The binder covers a patch on a STAS domain-containing protein from Verrucomicrobiota, where hydrophobic side chains on helices lie beside loops rich in polar and charged residues. It is a nanobody (VHH), and residues are numbered sequentially along each chain, without a standard antibody scheme. All structures and outcomes described here are computed predictions, untested by experiment.

Target sequence: MKHKLENNQLSIFVEEDLLSTNVQEIRAHLEAAFSELKANAHVIVDITKCKIIDSQGLNLLIGLYKESTKKSASFKVIGCSPANLRLFSIFKLKERFGITE

Starting nanobody: QVQLQESGGGLVQAGGSLRLSCAASGSILSIYRTDWDRQAPGKQRELVATILSGGLIGYADSVKGRFTISRDNAKNTVYLQMNSLKPEDTAVYYCNALALIRGGHRDRYWGQGTQVTVSS

Computed backbone of the complex, before any changes:
């Protein structure tokens, strides 16, 4: 996983599947970046390389959305596969994740 | 190879119940997600229910409260309990799974489908 914070935008590049085996490390690495966000920041999570999201992976994304909202930052997930879009749709997450029809 | 076999479909009166099974076999290391889809004649396939390997479960609004998805890990089988069935539930029901197989390959696998017909 890589990230950069430039011009009040936090870009997160997920380079692997989001599974119970890695979500704790991902949360830990992002904690400092989130603490540095200012109001009206933009958080973008790119999951282009992520094929599979299990329950803990989905809970991670929901947690990032909630942390962004607490900081008054926008939140968007991009690079979604068709399988990921079906998942987000059935859990009613497309609006929260900034996924437009 | 992974094979998914659905069973439990049939003809049932409105208000009745059916339990569908999706049994997975083959060179499976892990199943990350199992979905039930359905397709009625002349309609697009729709996702009905999903169960993720951490236990999160989702349902389409049209079936929430009437359908229950569950999993028996010992049998590599996922179930869809369908209660209070309506004529609009008539469709072919397909299971599909996102799985890791031997050799590290991750892919989606589909069953052949089972017919559910609900008469009024």

At the outset, the binder's CDR2 lies against the target's S55, L58, L87, I90 and F91. Binder D35 and D37 form salt bridges with target R86, and binder D61 pairs with target K92. Binder Y32 in CDR1 and R106 in CDR3 reach the target's loops around D17, L19 and I52. Each design below is made from, and compared with, the best one so far, called the working design. Substitutions always refer to the binder.

## Design 1: R106→H

With R106→H, the modelled interaction is about as strong as before. Arginine at this CDR3 position forms a salt bridge with target D17 and rests against target I52. Histidine, shorter and mostly uncharged, keeps only the I52 contact. The salt bridge apparently adds little in this form, and the starting nanobody remains the working design.

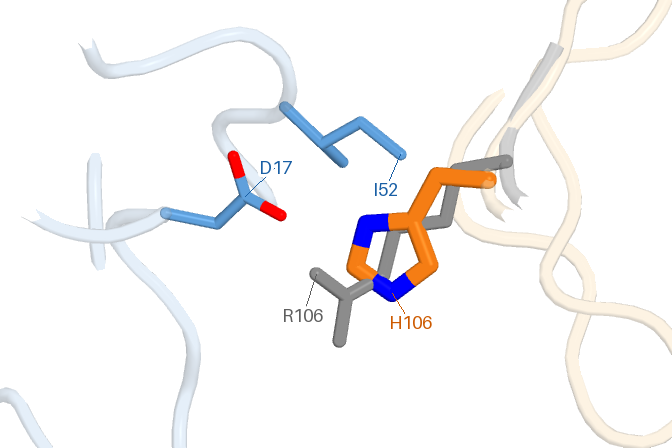
R106→H beside target D17 and I52, with the old side chain in gray, the new one in orange and target residues in blue. Dashes in these pictures mark polar contacts in a single prediction; a bond that most other predictions lack is treated as absent in the text.

## Design 2: L52→A

L52→A makes the modelled interaction much weaker. In CDR2, leucine fits among the target's D54, S55, L87 and F91, whereas alanine only grazes S55. Binder R33 also no longer sits near target R86, but any relief from separating these positive charges does not compensate. A methyl group probably leaves unfilled the hydrophobic space that leucine occupies. The substitution is dropped.

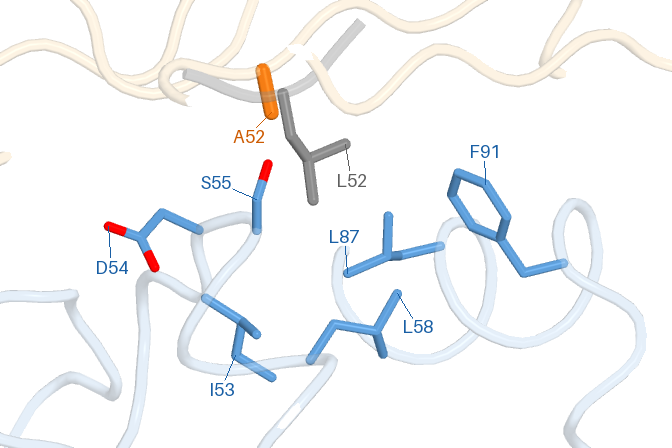
L52→A among target I53, D54, S55, L58, L87 and F91.

## Design 3: R106→K

The modelled interaction gets stronger with R106→K. Lysine makes the same contacts as arginine, a salt bridge to target D17 and packing against target I52, so the contacts alone do not explain the gain. Its slimmer tip may fit this spot more comfortably. This becomes the working design.

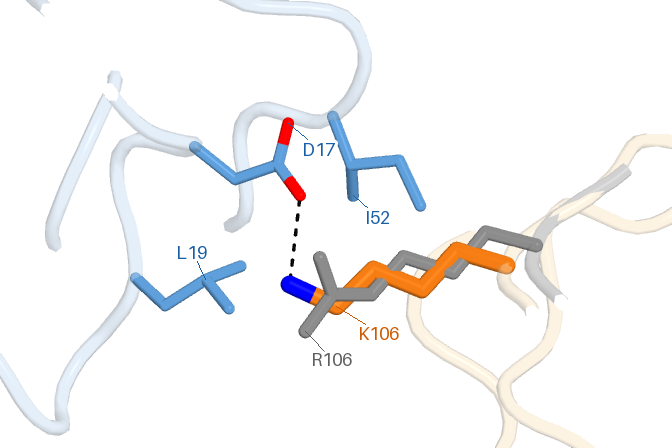
R106→K near target D17, L19 and I52.

## Design 4: L52→K/N96→S

Combining L52→K/N96→S weakens the modelled interaction sharply, and the nanobody can no longer be placed on the target with confidence. The original N96, in CDR3, only brushes target R86, while binder L52 lies against target L87 and F91. Putting a charge among those hydrophobic side chains is the likelier problem, although the two substitutions are not separated here. Neither is kept.

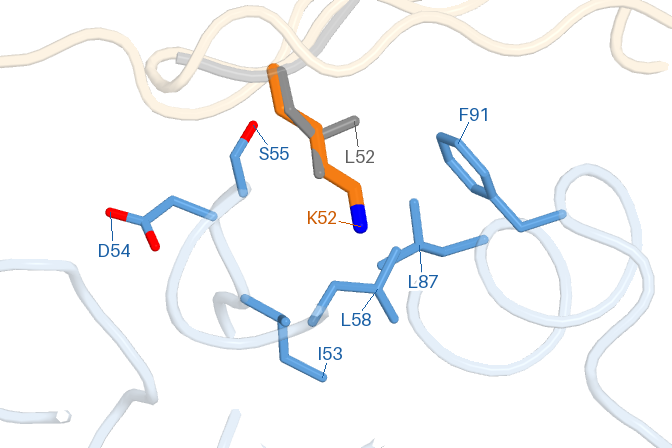
L52→K, laid onto the earlier design's pose, with target I53, D54, S55, L58, L87 and F91.

## Design 5: R33→Q/L98→R

R33→Q/L98→R strengthens the modelled interaction. In CDR1, R33 hydrogen-bonds to the backbone of target A83 and packs against target L87, but it also holds a positive charge close to target R86. Glutamine removes that charge and retains only a slight touch on L87. In CDR3, L98 has no consistent target contact, whereas arginine hydrogen-bonds to the backbone of target K51 and leans on target I52.

Binder L52 loses its contact with target D54, yet the balance is favorable. Reduced repulsion, the new CDR3 contacts or both could be responsible. The pair enters the working design.

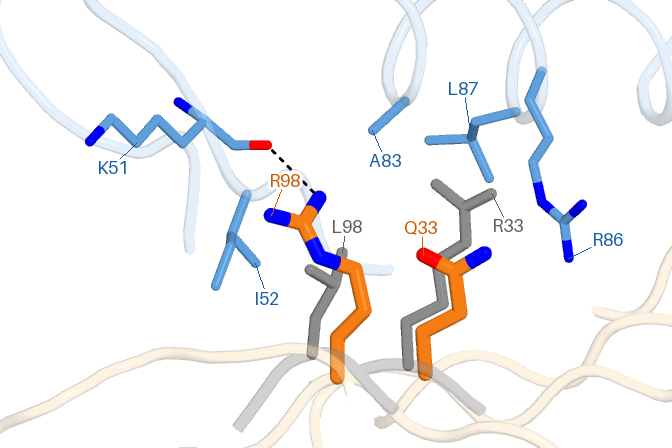
R33→Q/L98→R with target K51, I52, A83, R86 and L87.

## Design 6: G54→N/K106→T

After G54→N/K106→T, the modelled interaction is far weaker. Threonine still touches target I52 but loses the salt bridge to target D17. In CDR2, asparagine presses on target S55, which glycine hardly touches. Binder S53 gains a hydrogen bond to that serine, but the backbones of binder G55 and L56 lose theirs, and L56 stops packing against it.

Since design 1 tolerates losing the D17 salt bridge, the disturbed CDR2 loop is a plausible cause, though threonine may contribute. Both substitutions are discarded.

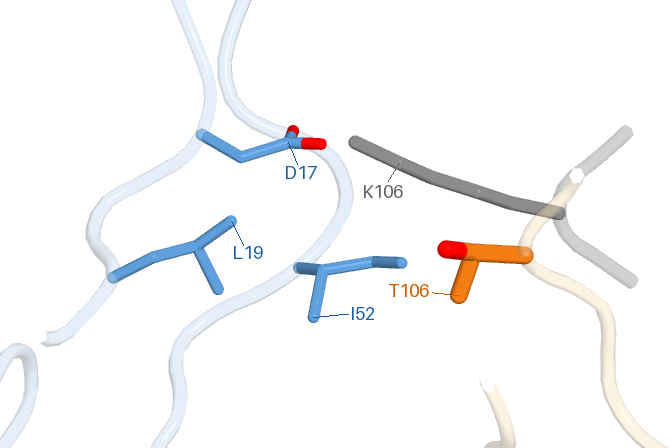
K106→T near target D17, L19 and I52.

## Design 7: G58→S/R98→P

The pair G58→S/R98→P gives a weaker modelled interaction. In CDR2, serine hydrogen-bonds to the backbone of target I90 and packs against target F91, residues that glycine only skims. Proline gives up arginine's contacts with target K51 and I52 for a faint one with target A83.

Elsewhere, binder L100 meets target I52 and binder R108 meets target R86. However, binder L47 loses R86, binder T50 loses F91, and the salt bridge from binder D61 to target K92 breaks. The interface seems to shift, and either substitution could be responsible. The working design stays as it is.

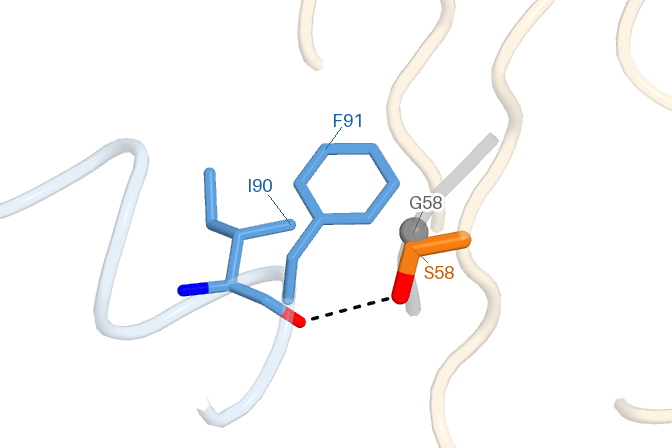
G58→S beside target I90 and F91.

## Design 8: N96→D/K106→R

N96→D/K106→R leaves the modelled interaction weaker. Aspartate turns a marginal contact with target R86 into a salt bridge, and arginine retains the contacts with target D17 and I52, while binder R98 slips off I52. The return to arginine reverses the favorable step of design 3 and may account for the decline. The added salt bridge does not rescue the pair, which is set aside.

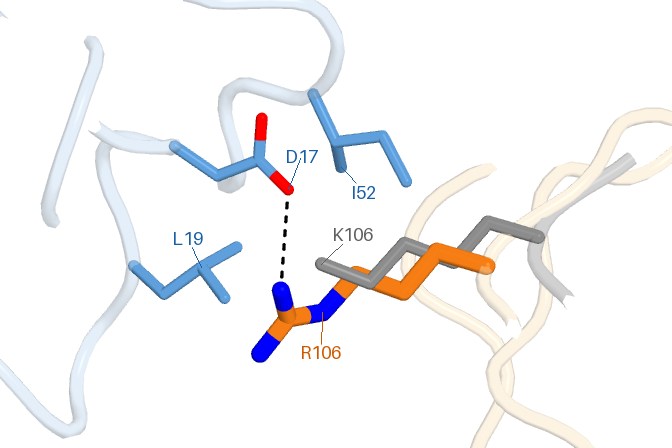
K106→R near target D17, L19 and I52.

## Design 9: N96→D/R98→M

The modelled interaction is essentially unchanged by N96→D/R98→M. This time aspartate only brushes target R86, so its salt bridge is not dependable. Methionine packs against target I52 but cannot make arginine's side-chain hydrogen bond to the backbone of target K51. The backbone of binder K106 now bonds to K51, perhaps making up the difference. With no clear gain, the working design is retained.

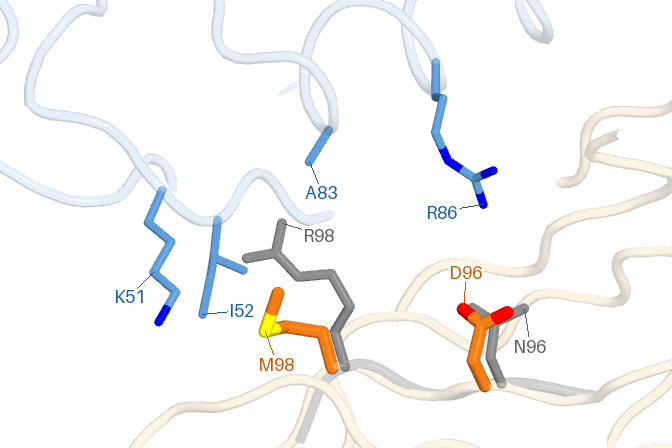
N96→D/R98→M with target K51, I52, A83 and R86.

## Design 10: Y32→H/L52→T

With Y32→H/L52→T, the modelled interaction becomes much weaker, and no reliable binding position emerges. In the working design, Y32 covers target L19 and I52, and binder L52 contacts target S55, L87 and F91. Both replacements are smaller and more polar, so they probably cover these surfaces poorly. Their shares of the loss are unknown, although design 2 shows that position 52 is sensitive on its own. Neither is carried forward.

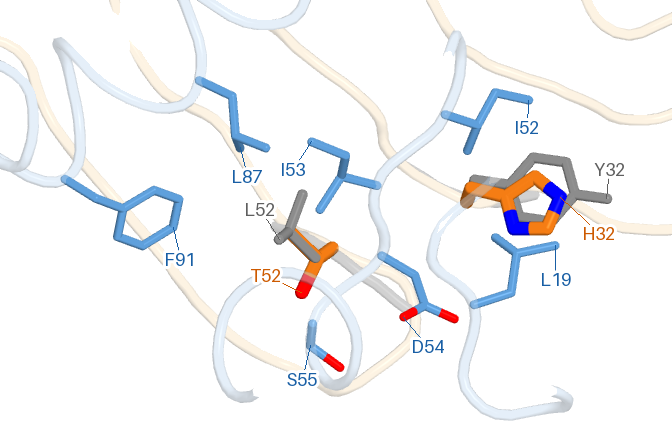
Y32→H/L52→T with target L19, I52, I53, D54, S55, L87 and F91.

## Design 11: G54→S/N96→T

A large drop in the modelled interaction follows G54→S/N96→T. Threonine, like asparagine, scarcely contacts target R86. The new serine hydrogen-bonds to target S55, but the backbones of binder G55 and L56 lose their bonds to it, and L56 comes away from target L58.

Design 6 loses the same backbone bonds with a different side chain at position 54. Glycine can adopt backbone angles that other residues find costly, and the loop may depend on that freedom. The pair is rejected.

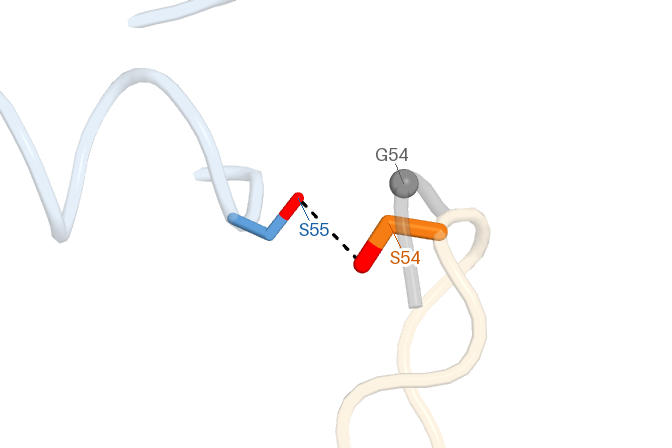
G54→S beside target S55.

## Design 12: Y32→G/G58→Y

Y32→G/G58→Y greatly weakens the modelled interaction. Glycine at position 32 abandons the packing against target L19 and I52. Tyrosine at position 58 lies against target I90 and F91, but the losses seen in design 7 recur: binder L47 with target R86, binder T50 with target F91, and binder D61 with target K92. The design seems to empty one useful site while crowding another, and it is not kept.

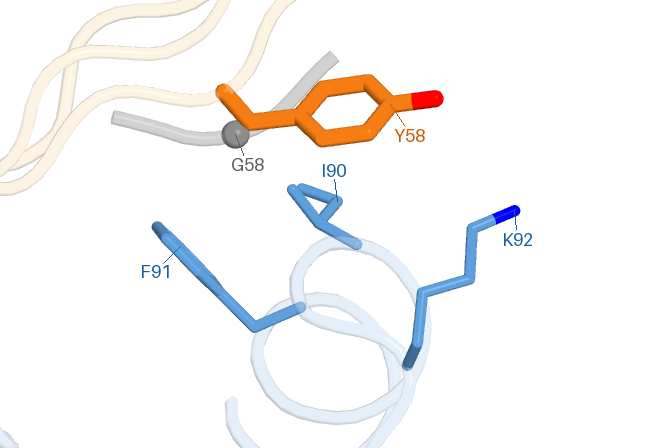
G58→Y with target I90, F91 and K92.

## Design 13: S53→R

S53→R yields a stronger modelled interaction. Serine at this CDR2 position holds target S55 through backbone hydrogen bonds. Arginine preserves them and extends to form a salt bridge with target D54 and a hydrogen bond with target S20. Binder L52 regains its contact with target D54, while binder R98 loses its packing on target I52.

The gain probably comes from a long, positive side chain reaching polar partners without disturbing the backbone bonds. This is the new working design.

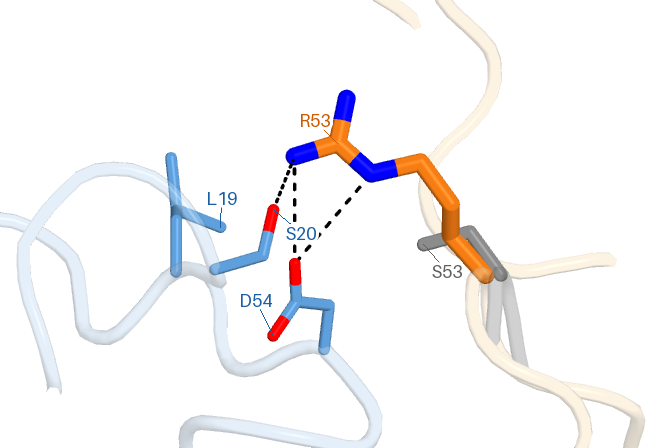
S53→R with target L19, S20 and D54.

## Design 14: Y32→P/G55→H

The modelled interaction gets weaker with Y32→P/G55→H. Proline still contacts target L19 and I52, and histidine in CDR2 keeps the backbone hydrogen bond to target S55. Binder N96 even gains a hydrogen bond to target R86, and binder R98 returns to target I52. These contacts do not explain the decline; proline's smaller surface or strain from replacing glycine might. Both substitutions are dropped.

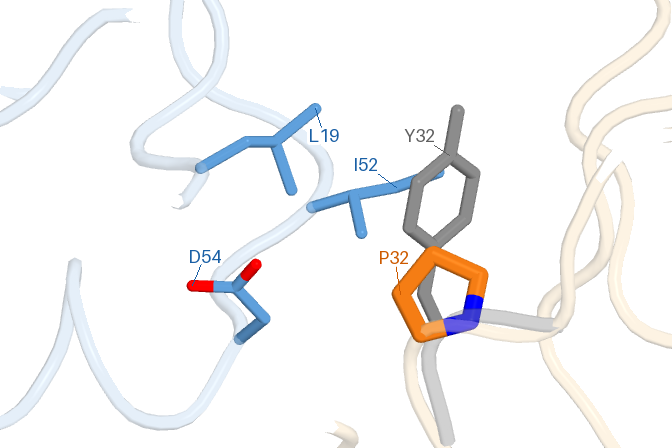
Y32→P near target L19, I52 and D54.

## Design 15: G58→L

On its own, G58→L makes the modelled interaction far weaker. Leucine packs against target I90 and F91 where glycine barely reaches, and binder R98 picks up target A83. Meanwhile, binder L47 separates from target R86, and binder L52 from target D54. Although leucine suits these hydrophobic neighbors chemically, its bulk probably prevents the binder from seating as before. Glycine stays.

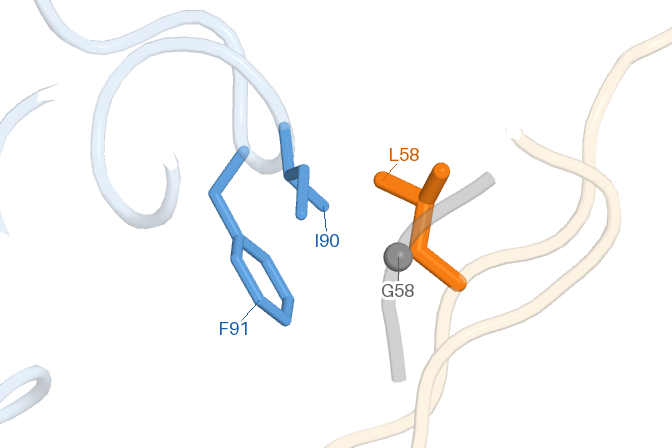
G58→L beside target I90 and F91.

## Design 16: G55→I

G55→I results in a weaker modelled interaction. The backbone hydrogen bond to target S55 survives and the side chain adds no contact, so the contacts offer no explanation. Together with design 14, the result suggests that this part of CDR2 is more comfortable with a flexible glycine. The working design is unchanged.

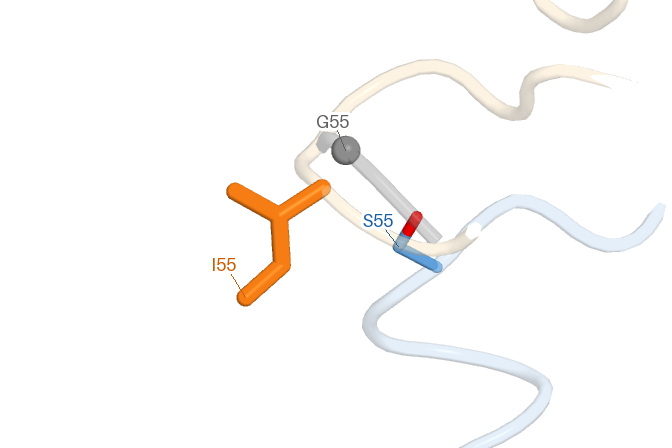
G55→I beside target S55.

## Design 17: G58→V

Under G58→V, the modelled interaction weakens. Valine packs against target I90 and F91, and binder R98 gains packing on target I52 and A83 and a hydrogen bond to target N84. In exchange, binder L47 loses target R86, binder T50 loses target F91, and binder L52 loses target D54.

Every replacement tried at position 58 comes with the loss of the L47 contact, suggesting that even a small side chain interferes with close approach. Valine is not adopted.

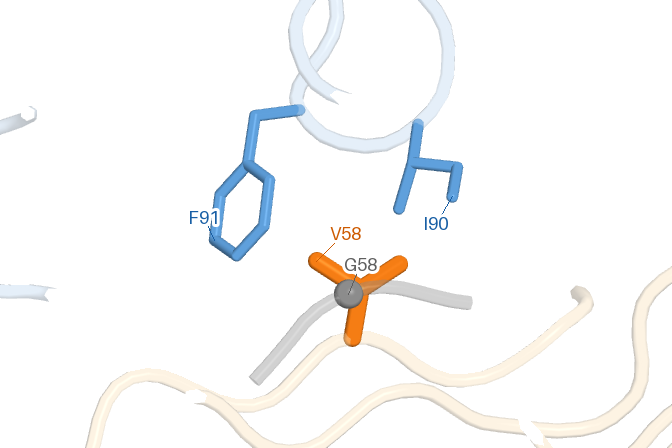
G58→V beside target I90 and F91.

## What the target favors

The best design overall is design 13, which carries R33→Q/S53→R/L98→R/R106→K. Its modelled interaction is much stronger than that of the starting nanobody, and its interface is predicted with confidence.

Final nanobody: QVQLQESGGGLVQAGGSLRLSCAASGSILSIYQTDWDRQAPGKQRELVATILRGGLIGYADSVKGRFTISRDNAKNTVYLQMNSLKPEDTAVYYCNARALIRGGHKDRYWGQGTQVTVSS

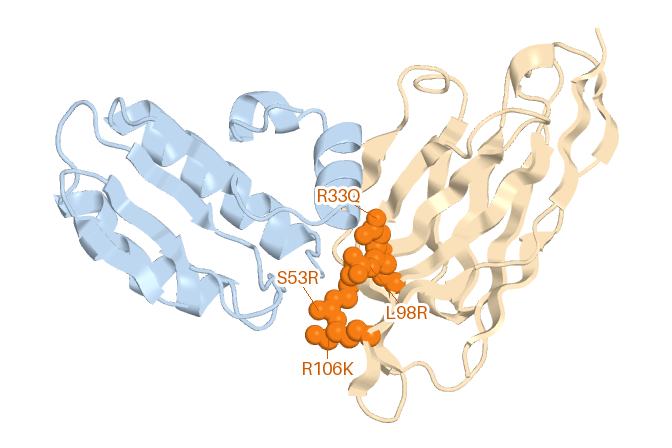
The final complex, with the target in pale blue, the binder in pale orange and the side chains that differ from the start as orange spheres.

The predictions favor a hydrophobic center built on binder L52, against target L87 and F91, with binder L47, T50 and L56 covering the neighboring helical surface. Binder Y32 covers target L19 and I52, and every design replacing it fares worse, though always alongside another substitution.

Around this center, the predictions favor complementary charges. Arginine at binder position 53 reaches target D54 and S20, and lysine is the preferred residue tried at 106, beside target D17 and I52. Binder D35 and D37 pair with target R86, and binder D61 with target K92, although these positions are never varied. Neutral Q33 and R98 are favored as a pair, with methionine at 98 tolerated alongside D96.

The predictions argue against small, polar or charged replacements at binder position 52, and against adding side chains at 54, 55 and 58, with the evidence at 54 coming only from paired substitutions. Glycines there appear to let CDR2 lie close to target I90 and F91 and direct its backbone hydrogen bonds to target S55. New contacts are favored when they leave that fit intact.